Side-chain replacements in a minibinder against a DUF4406 domain-containing protein

The target was a DUF4406 domain-containing protein from Gammaproteobacteria, with this sequence: MASFTIYGRHDKARGGNQNDRGGIGLKKIYIAGPMTGLPEFNKPQFFKAEFKLKCENYTVLNPAILPDGLEHHEYMEICLPMVRVSDAVYMLKGWERSRGANMEHDYAMDIGLEVIYEC

Its site was a mostly helical surface, approached by a 92-residue minibinder that began with this sequence: NALELLEKNLQSDDSELVNSASYYAADVKSIESFRVFFKALVENPDSEDLLFWLYYMIKKNAREYAEKLAEIRAEVGEENFEKYLEIVKLAQ

Structure prediction before any mutation:
Amino acid sequence: MASFTIYGRHDKARGGNQNDRGGIGLKKIYIAGPMTGLPEFNKPQFFKAEFKLKCENYTVLNPAILPDGLEHHEYMEICLPMVRVSDAVYMLKGWERSRGANMEHDYAMDIGLEVIYEC
Amino acid sequence: NALELLEKNLQSDDSELVNSASYYAADVKSIESFRVFFKALVENPDSEDLLFWLYYMIKKNAREYAEKLAEIRAEVGEENFEKYLEIVKLAQ
């Protein structure tokens, strides 16, 4: 009988070699990338990163759960606090062309978060 | 027909075509499209992309798939159903 496997899953028996921060819970990671004005195609990229990061035992903060139709400043009023409470940001491919993702990247750098880039 | 095209596209070596077909399967909200997709996943068990699309389908169709849980169990079999439920938990 054919079967499949779940990639990226971390073995819990290996303990705290990834996202354990001394007993304060899992690392929180914010996903940043182009999202404004794009059809649902762009949301799959955010959820693909979300799936990967959940398999790596992050607590994921994903702006793609927000409804469409907010203005840019409204997204920033919600999302910059999400960045601030995170331990890291995960920068999706194409983030350099996104005003919002650049603001989030710069903010993460200014407050000293870990910055991880999608290859 | 649409299901035959879906199956053909999911078997392609062209990753863009596979992604488009997977997105279509998630959008049509039908158990028949899920069945065609799941067959492709088990035939390509090392595909990280198809595994992600299963996650996305479950996340996008959470209510409908929960209502059809017995049908899904029958389609995927007992071993795969346990793994399916693991992905459901991640999609929460």

On the target, Pro44, Phe47 and Phe51 formed a nonpolar patch bordered by Glu40, Lys48, Glu50 and Lys54. The binder met it mainly through helix 4, assisted by helices 2 and 6. All structures and binding effects were predicted by computation, and none was measured. Each variant was built on the best binder so far, called the working design.

The first variant had lysine in place of Asp27 in helix 2, which had no stable target contact, and arginine in place of Lys59 in helix 4, which touched target Phe47 and formed a salt bridge with Glu50. The mutant was expected to bind more avidly than the starting design. Arg59 kept the same partners and Lys27 found none, but the binder shifted, bringing its Ile87 against target Phe51 while losing some other contacts. Neither replacement could be credited alone, and both entered the working design.

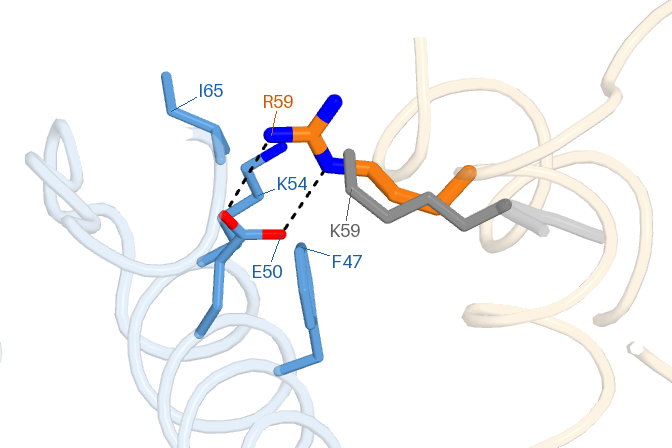
Arginine in place of Lys59 near target Phe47, Glu50 and Lys54, with the old side chain gray, the new one orange and target residues blue. Throughout, dashed lines are the polar contacts of just the one model drawn; the text goes by what most predictions agree on, which may be fewer bonds.

Next, helix 4 received histidine in place of Phe52, which lay against target Phe47, Lys48 and Phe51, and valine in place of Tyr56, which also touched Phe47. With these, the binder was predicted to bind far less avidly. In a shifted pose, His52 retained only target Phe51 and Val56 merely grazed Phe47, suggesting that smaller side chains covered the patch poorly.

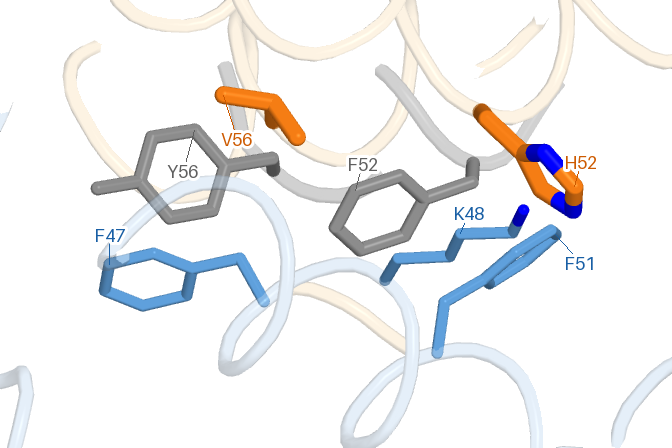
Histidine and valine in place of Phe52 and Tyr56, near target Phe47, Lys48 and Phe51.

Another helix 4 variant had tyrosine in place of Trp53, which rested on target Pro44, and serine in place of Tyr55, which touched target Phe51 and hydrogen-bonded to Glu50 and Lys54. There was reason to expect much weaker binding. No reliable pose emerged, though serine was probably too short to reach the partners of Tyr55.

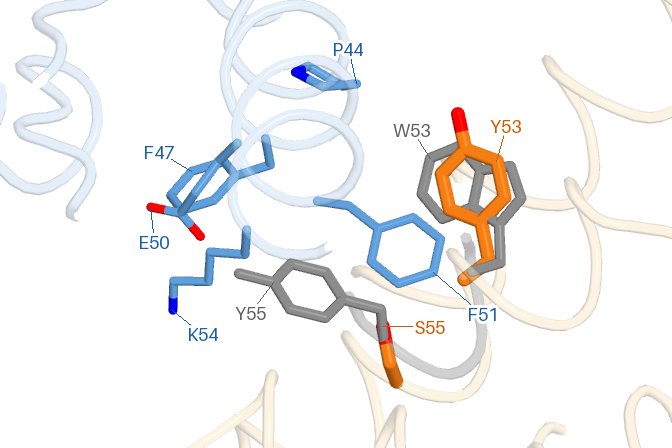
Tyrosine and serine in place of Trp53 and Tyr55, overlaid on the earlier pose near target Pro44, Glu50 and Lys54.

Proline in place of Phe52, on the nonpolar patch, was paired with aspartate in place of Leu90, a helix 6 residue that touched target Lys54 and made a backbone hydrogen bond with it. The pair was predicted to weaken binding greatly. The binder moved, Pro52 met target Pro44, Gln45 and Lys48, Asp90 disengaged, and binder Tyr55 lost both hydrogen bonds. Proline may have distorted helix 4.

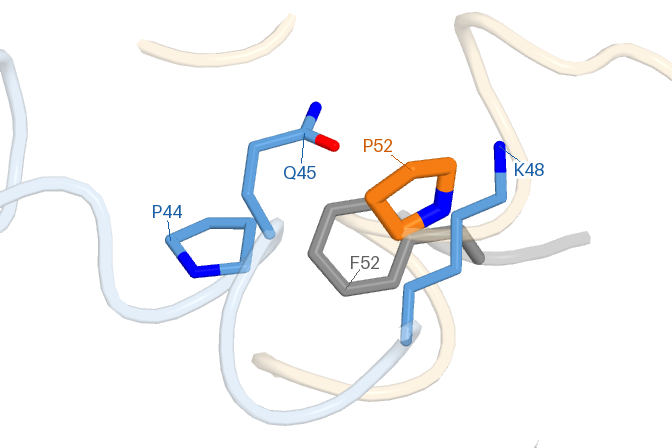
Proline in place of Phe52, near target Pro44, Gln45 and Lys48.

Glutamate in place of Tyr55 and isoleucine in place of Arg59 altered both binder partners of target Glu50. This mutant was expected to bind far less avidly than the working design. It could not be placed with confidence, but introducing a negative charge near Glu50 while removing a salt bridge was plausibly unfavorable.

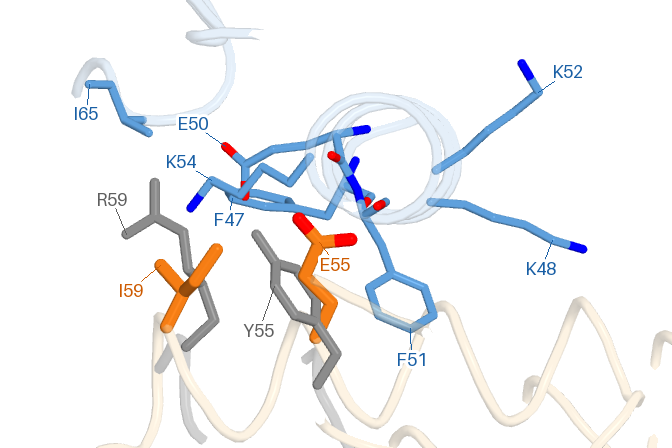
Glutamate and isoleucine in place of Tyr55 and Arg59, overlaid on the earlier pose near target Phe47, Glu50 and Lys54.

Tyrosine in place of Phe52 and phenylalanine in place of Trp53 changed two rings that together spanned the target's nonpolar patch. With both, the modelled binder bound much less avidly. The pose shifted, Tyr52 hydrogen-bonded to the backbone of target Pro44 but left Phe47, and Phe53 had no lasting contact. The new bond apparently did not repay the lost packing.

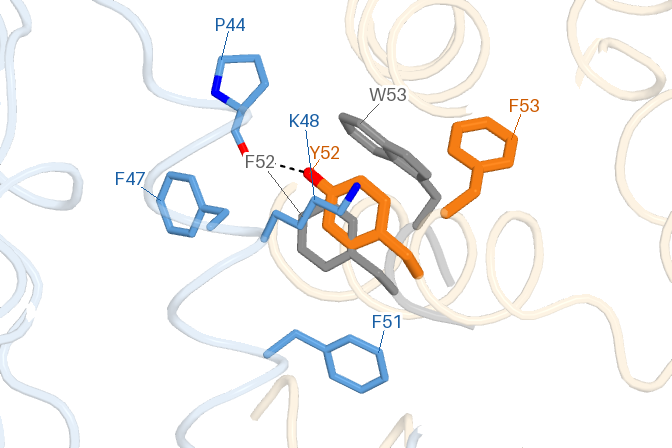
Tyrosine and phenylalanine in place of Phe52 and Trp53, near target Pro44, Phe47 and Phe51.

Phenylalanine in place of Trp53 was then combined with aspartate in place of Leu90, at the contacts with target Pro44 and Lys54 respectively. Binding was expected to be far weaker. No dependable pose was available to explain this, although each replacement had already appeared in an unfavorable pair.

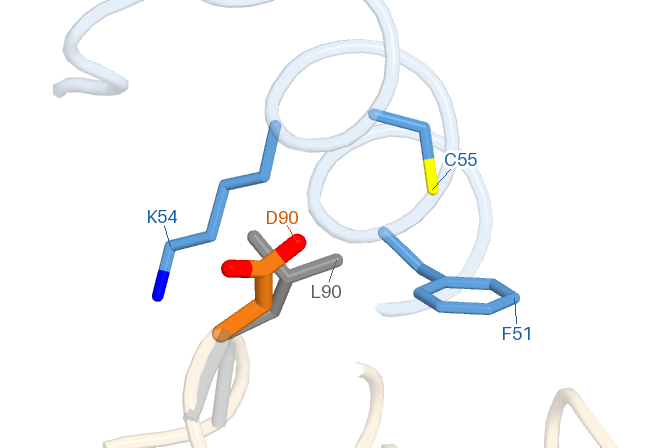
Aspartate in place of Leu90, overlaid on the earlier pose near target Phe51, Lys54 and Cys55.

Tryptophan in place of Tyr55, the hydrogen-bonding partner of target Glu50 and Lys54, was tested alone. It was predicted to weaken binding sharply. Trp55 lay against target Phe47, Glu50 and Phe51 but made neither hydrogen bond, suggesting that aromatic bulk could not substitute for the tyrosine hydroxyl.

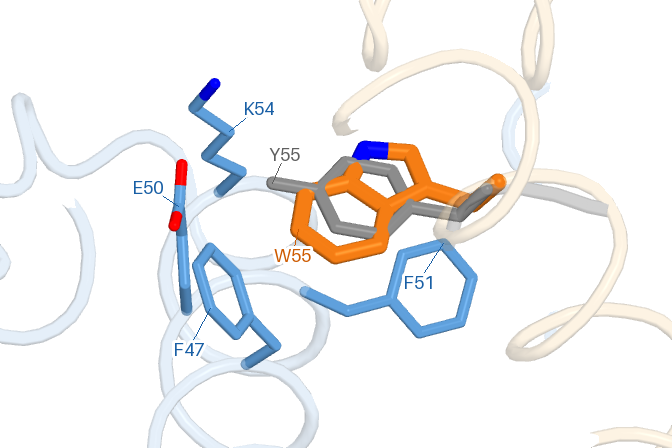
Tryptophan in place of Tyr55, near target Phe47, Glu50, Phe51 and Lys54.

The next variant had glutamine in place of Lys60, a helix 4 residue without a stable target contact. The mutant was expected to bind more avidly. Gln60 settled against target Phe47, and binder Leu51 regained contact with target Phe4. A neutral side chain probably suited the Phe47 ring better than a charged one. This variant became the working design.

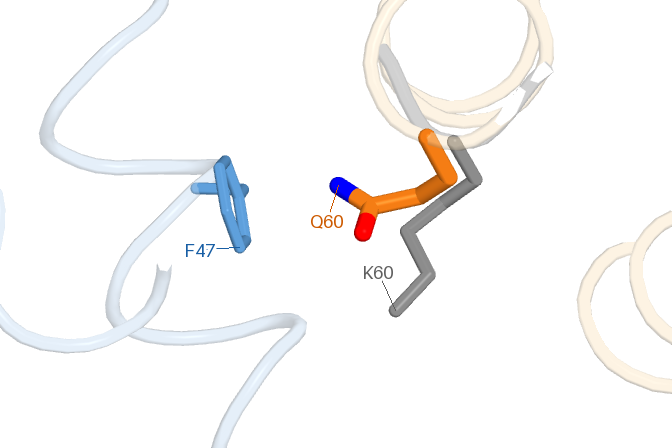
Glutamine in place of Lys60, near target Phe47.

Valine in place of Gln60 changed that same contact with target Phe47. With valine, the binder was predicted to bind about as before. Val60 also touched the ring, so the glutamine amide seemed dispensable. The working design kept Gln60.

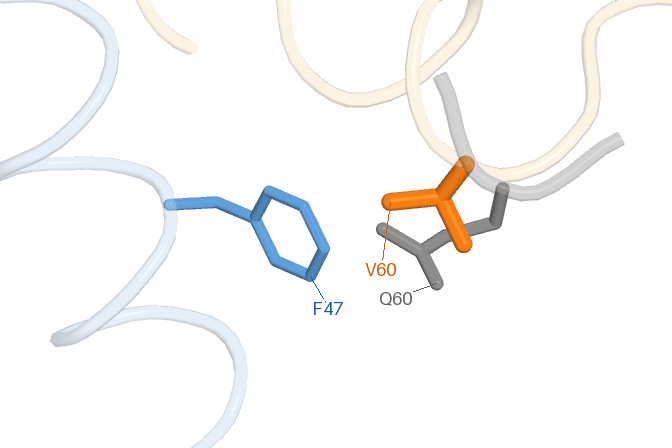
Valine in place of Gln60, near target Phe47.

Glutamate in place of Asp46, a loop residue that grazed target Met1, accompanied glutamine in place of Leu90, which had its backbone hydrogen bond with target Lys54. There was reason to expect much weaker binding. That bond survived, but Glu46 made no lasting contact, and binder Leu51, Tyr55 and Gln60 lost their packing against target Phe4, Lys54 and Phe47 respectively, suggesting a general loosening.

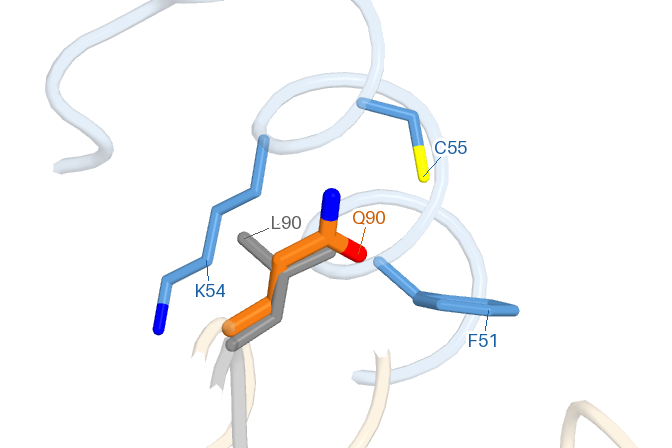
Glutamine in place of Leu90, near target Phe51, Lys54 and Cys55.

Glutamate in place of Asp46, beside target Met1, recurred with threonine in place of Val28, a helix 2 residue with no regular target partner. The pair was predicted to leave binding essentially unchanged and was not kept. Neither new residue engaged the target, and binder Leu51 again left target Phe4. This pointed to Gln90 as the likelier cause of the preceding loss.

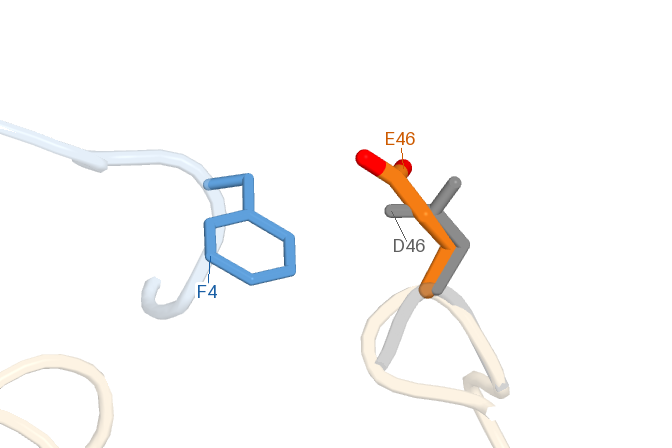
Glutamate in place of Asp46, shown with target Phe4.

Isoleucine in place of Asp46, near target Met1, was joined by leucine in place of Tyr55, the partner of target Glu50, Phe51 and Lys54. The mutant was expected to bind far less avidly. Its pose was uncertain, but leucine, like every other replacement of Tyr55, lacked a ring-borne hydroxyl.

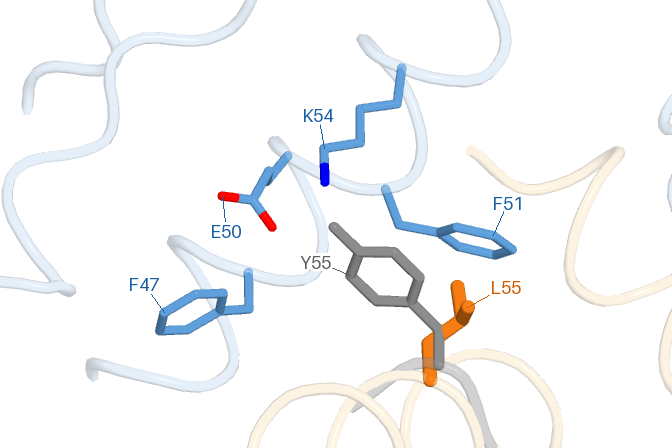
Leucine in place of Tyr55, overlaid on the earlier pose near target Glu50, Phe51 and Lys54.

Aspartate in place of Phe52, which now touched target Pro44, Phe47, Lys48 and Phe51, came with glycine in place of Leu90, beside target Lys54. With these, the binder was computed to bind much less avidly. No trustworthy pose resulted. A charge on the nonpolar patch and a more flexible helix 6 could each have contributed.

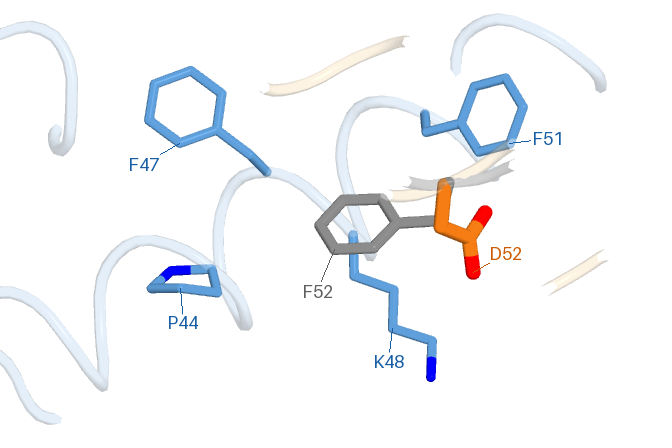
Aspartate in place of Phe52, overlaid on the earlier pose near target Pro44, Phe47 and Phe51.

Tyrosine in place of Phe52 and leucine in place of Ile87, in helix 6, altered two residues touching target Phe51. Far weaker binding was expected. Leu87 kept that contact and Tyr52 hydrogen-bonded to the target backbone at Pro44 and Lys48, but binder Trp53 and Tyr56 both came off Pro44. Accommodating the hydroxyl may have displaced these neighboring rings.

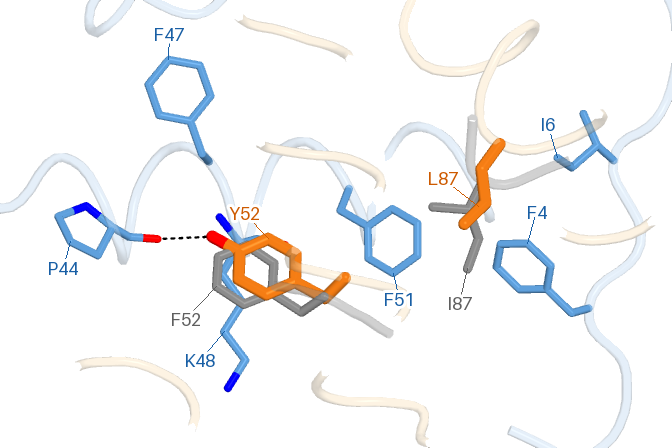
Tyrosine and leucine in place of Phe52 and Ile87, near target Pro44, Lys48 and Phe51.

Tyrosine in place of Phe52, in the middle of the patch, was then examined alone. It was predicted to weaken binding, though less severely than either pair containing it. Tyr52 bonded to the backbone of target Pro44, and binder Trp53 again lost that residue. The hydroxyl thus appeared costly in itself, and Leu87 had probably added to the previous loss.

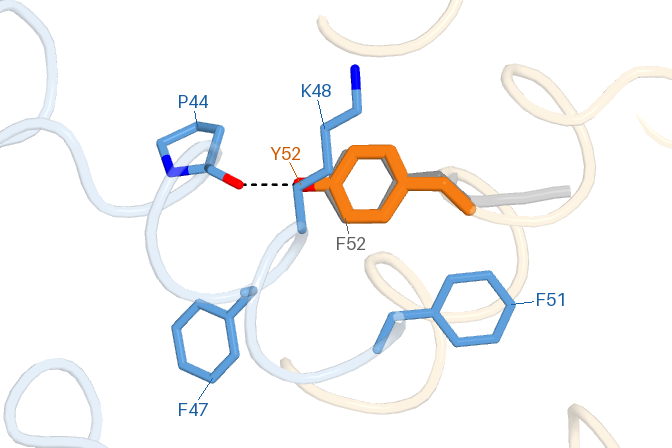
Tyrosine in place of Phe52, near target Pro44, Phe47, Lys48 and Phe51.

Helix 2 next received glutamine in place of Tyr23, which hydrogen-bonded to target Glu40 and rested on Pro44. The mutant was expected to bind less avidly. Gln23 only brushed those residues, and binder Gln60 lost target Phe47. Glutamine probably lacked the reach and flat surface to serve both partners.

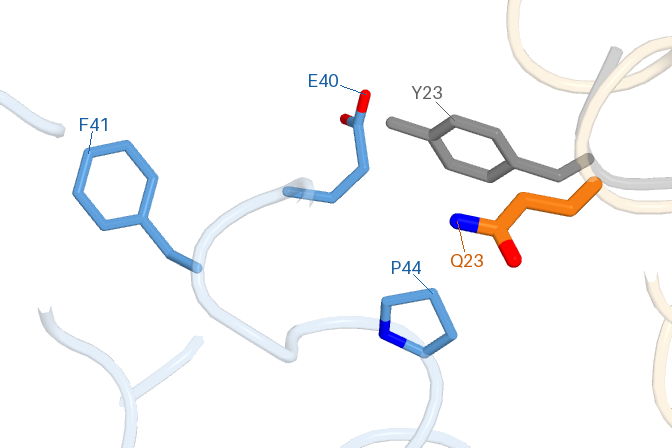
Glutamine in place of Tyr23, near target Glu40, Phe41 and Pro44.

Tyrosine in place of Glu48 changed a helix 4 residue that scarcely reached target Ala2. With it, the binder was predicted to bind much as before, and it was not kept. Tyr48 met target Lys48 and Phe51, and binder Leu90 packed against target Lys54, while binder Leu51 left target Phe4. These changes may have offset one another.

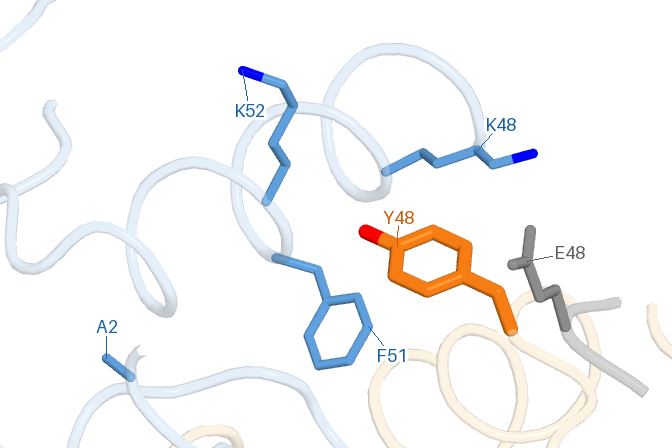
Tyrosine in place of Glu48, near target Ala2, Lys48 and Phe51.

The best design overall had lysine in place of Asp27, arginine in place of Lys59 and glutamine in place of Lys60. Its interface was modelled with confidence, and its predicted binding was far stronger than at the start. Its sequence was: NALELLEKNLQSDDSELVNSASYYAAKVKSIESFRVFFKALVENPDSEDLLFWLYYMIRQNAREYAEKLAEIRAEVGEENFEKYLEIVKLAQ

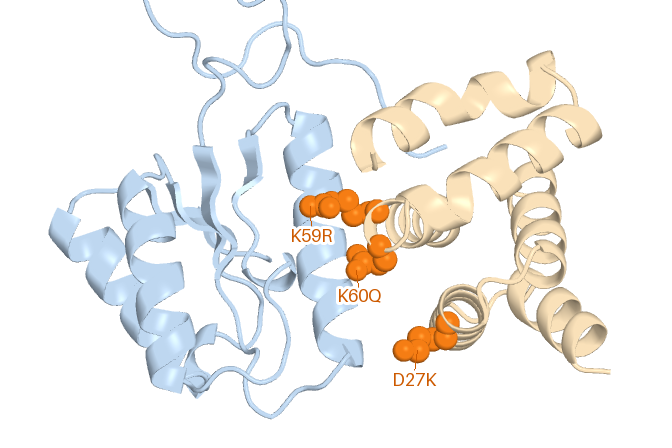
The final complex, with the target pale blue, the binder pale orange and the replaced side chains as orange spheres.

The predictions favored a binder that covered target Pro44, Phe47 and Phe51 with aromatic rings and made polar bonds around them. Single replacements supported phenylalanine at binder position 52, tyrosine at 55 for target Glu50 and Lys54, tyrosine at 23 for target Glu40, and neutral glutamine or valine at 60 against target Phe47. Paired replacements gave less direct support for binder Trp53, Tyr56, Ile87 and Leu90, and for Arg59 together with Lys27. Binder positions 28, 46 and 48 tolerated some change without gain. The predictions disfavored polar groups or proline at 52, loss of either hydrogen-bonding tyrosine and, less certainly, smaller side chains at 53 and 56 or polar residues and glycine at 90.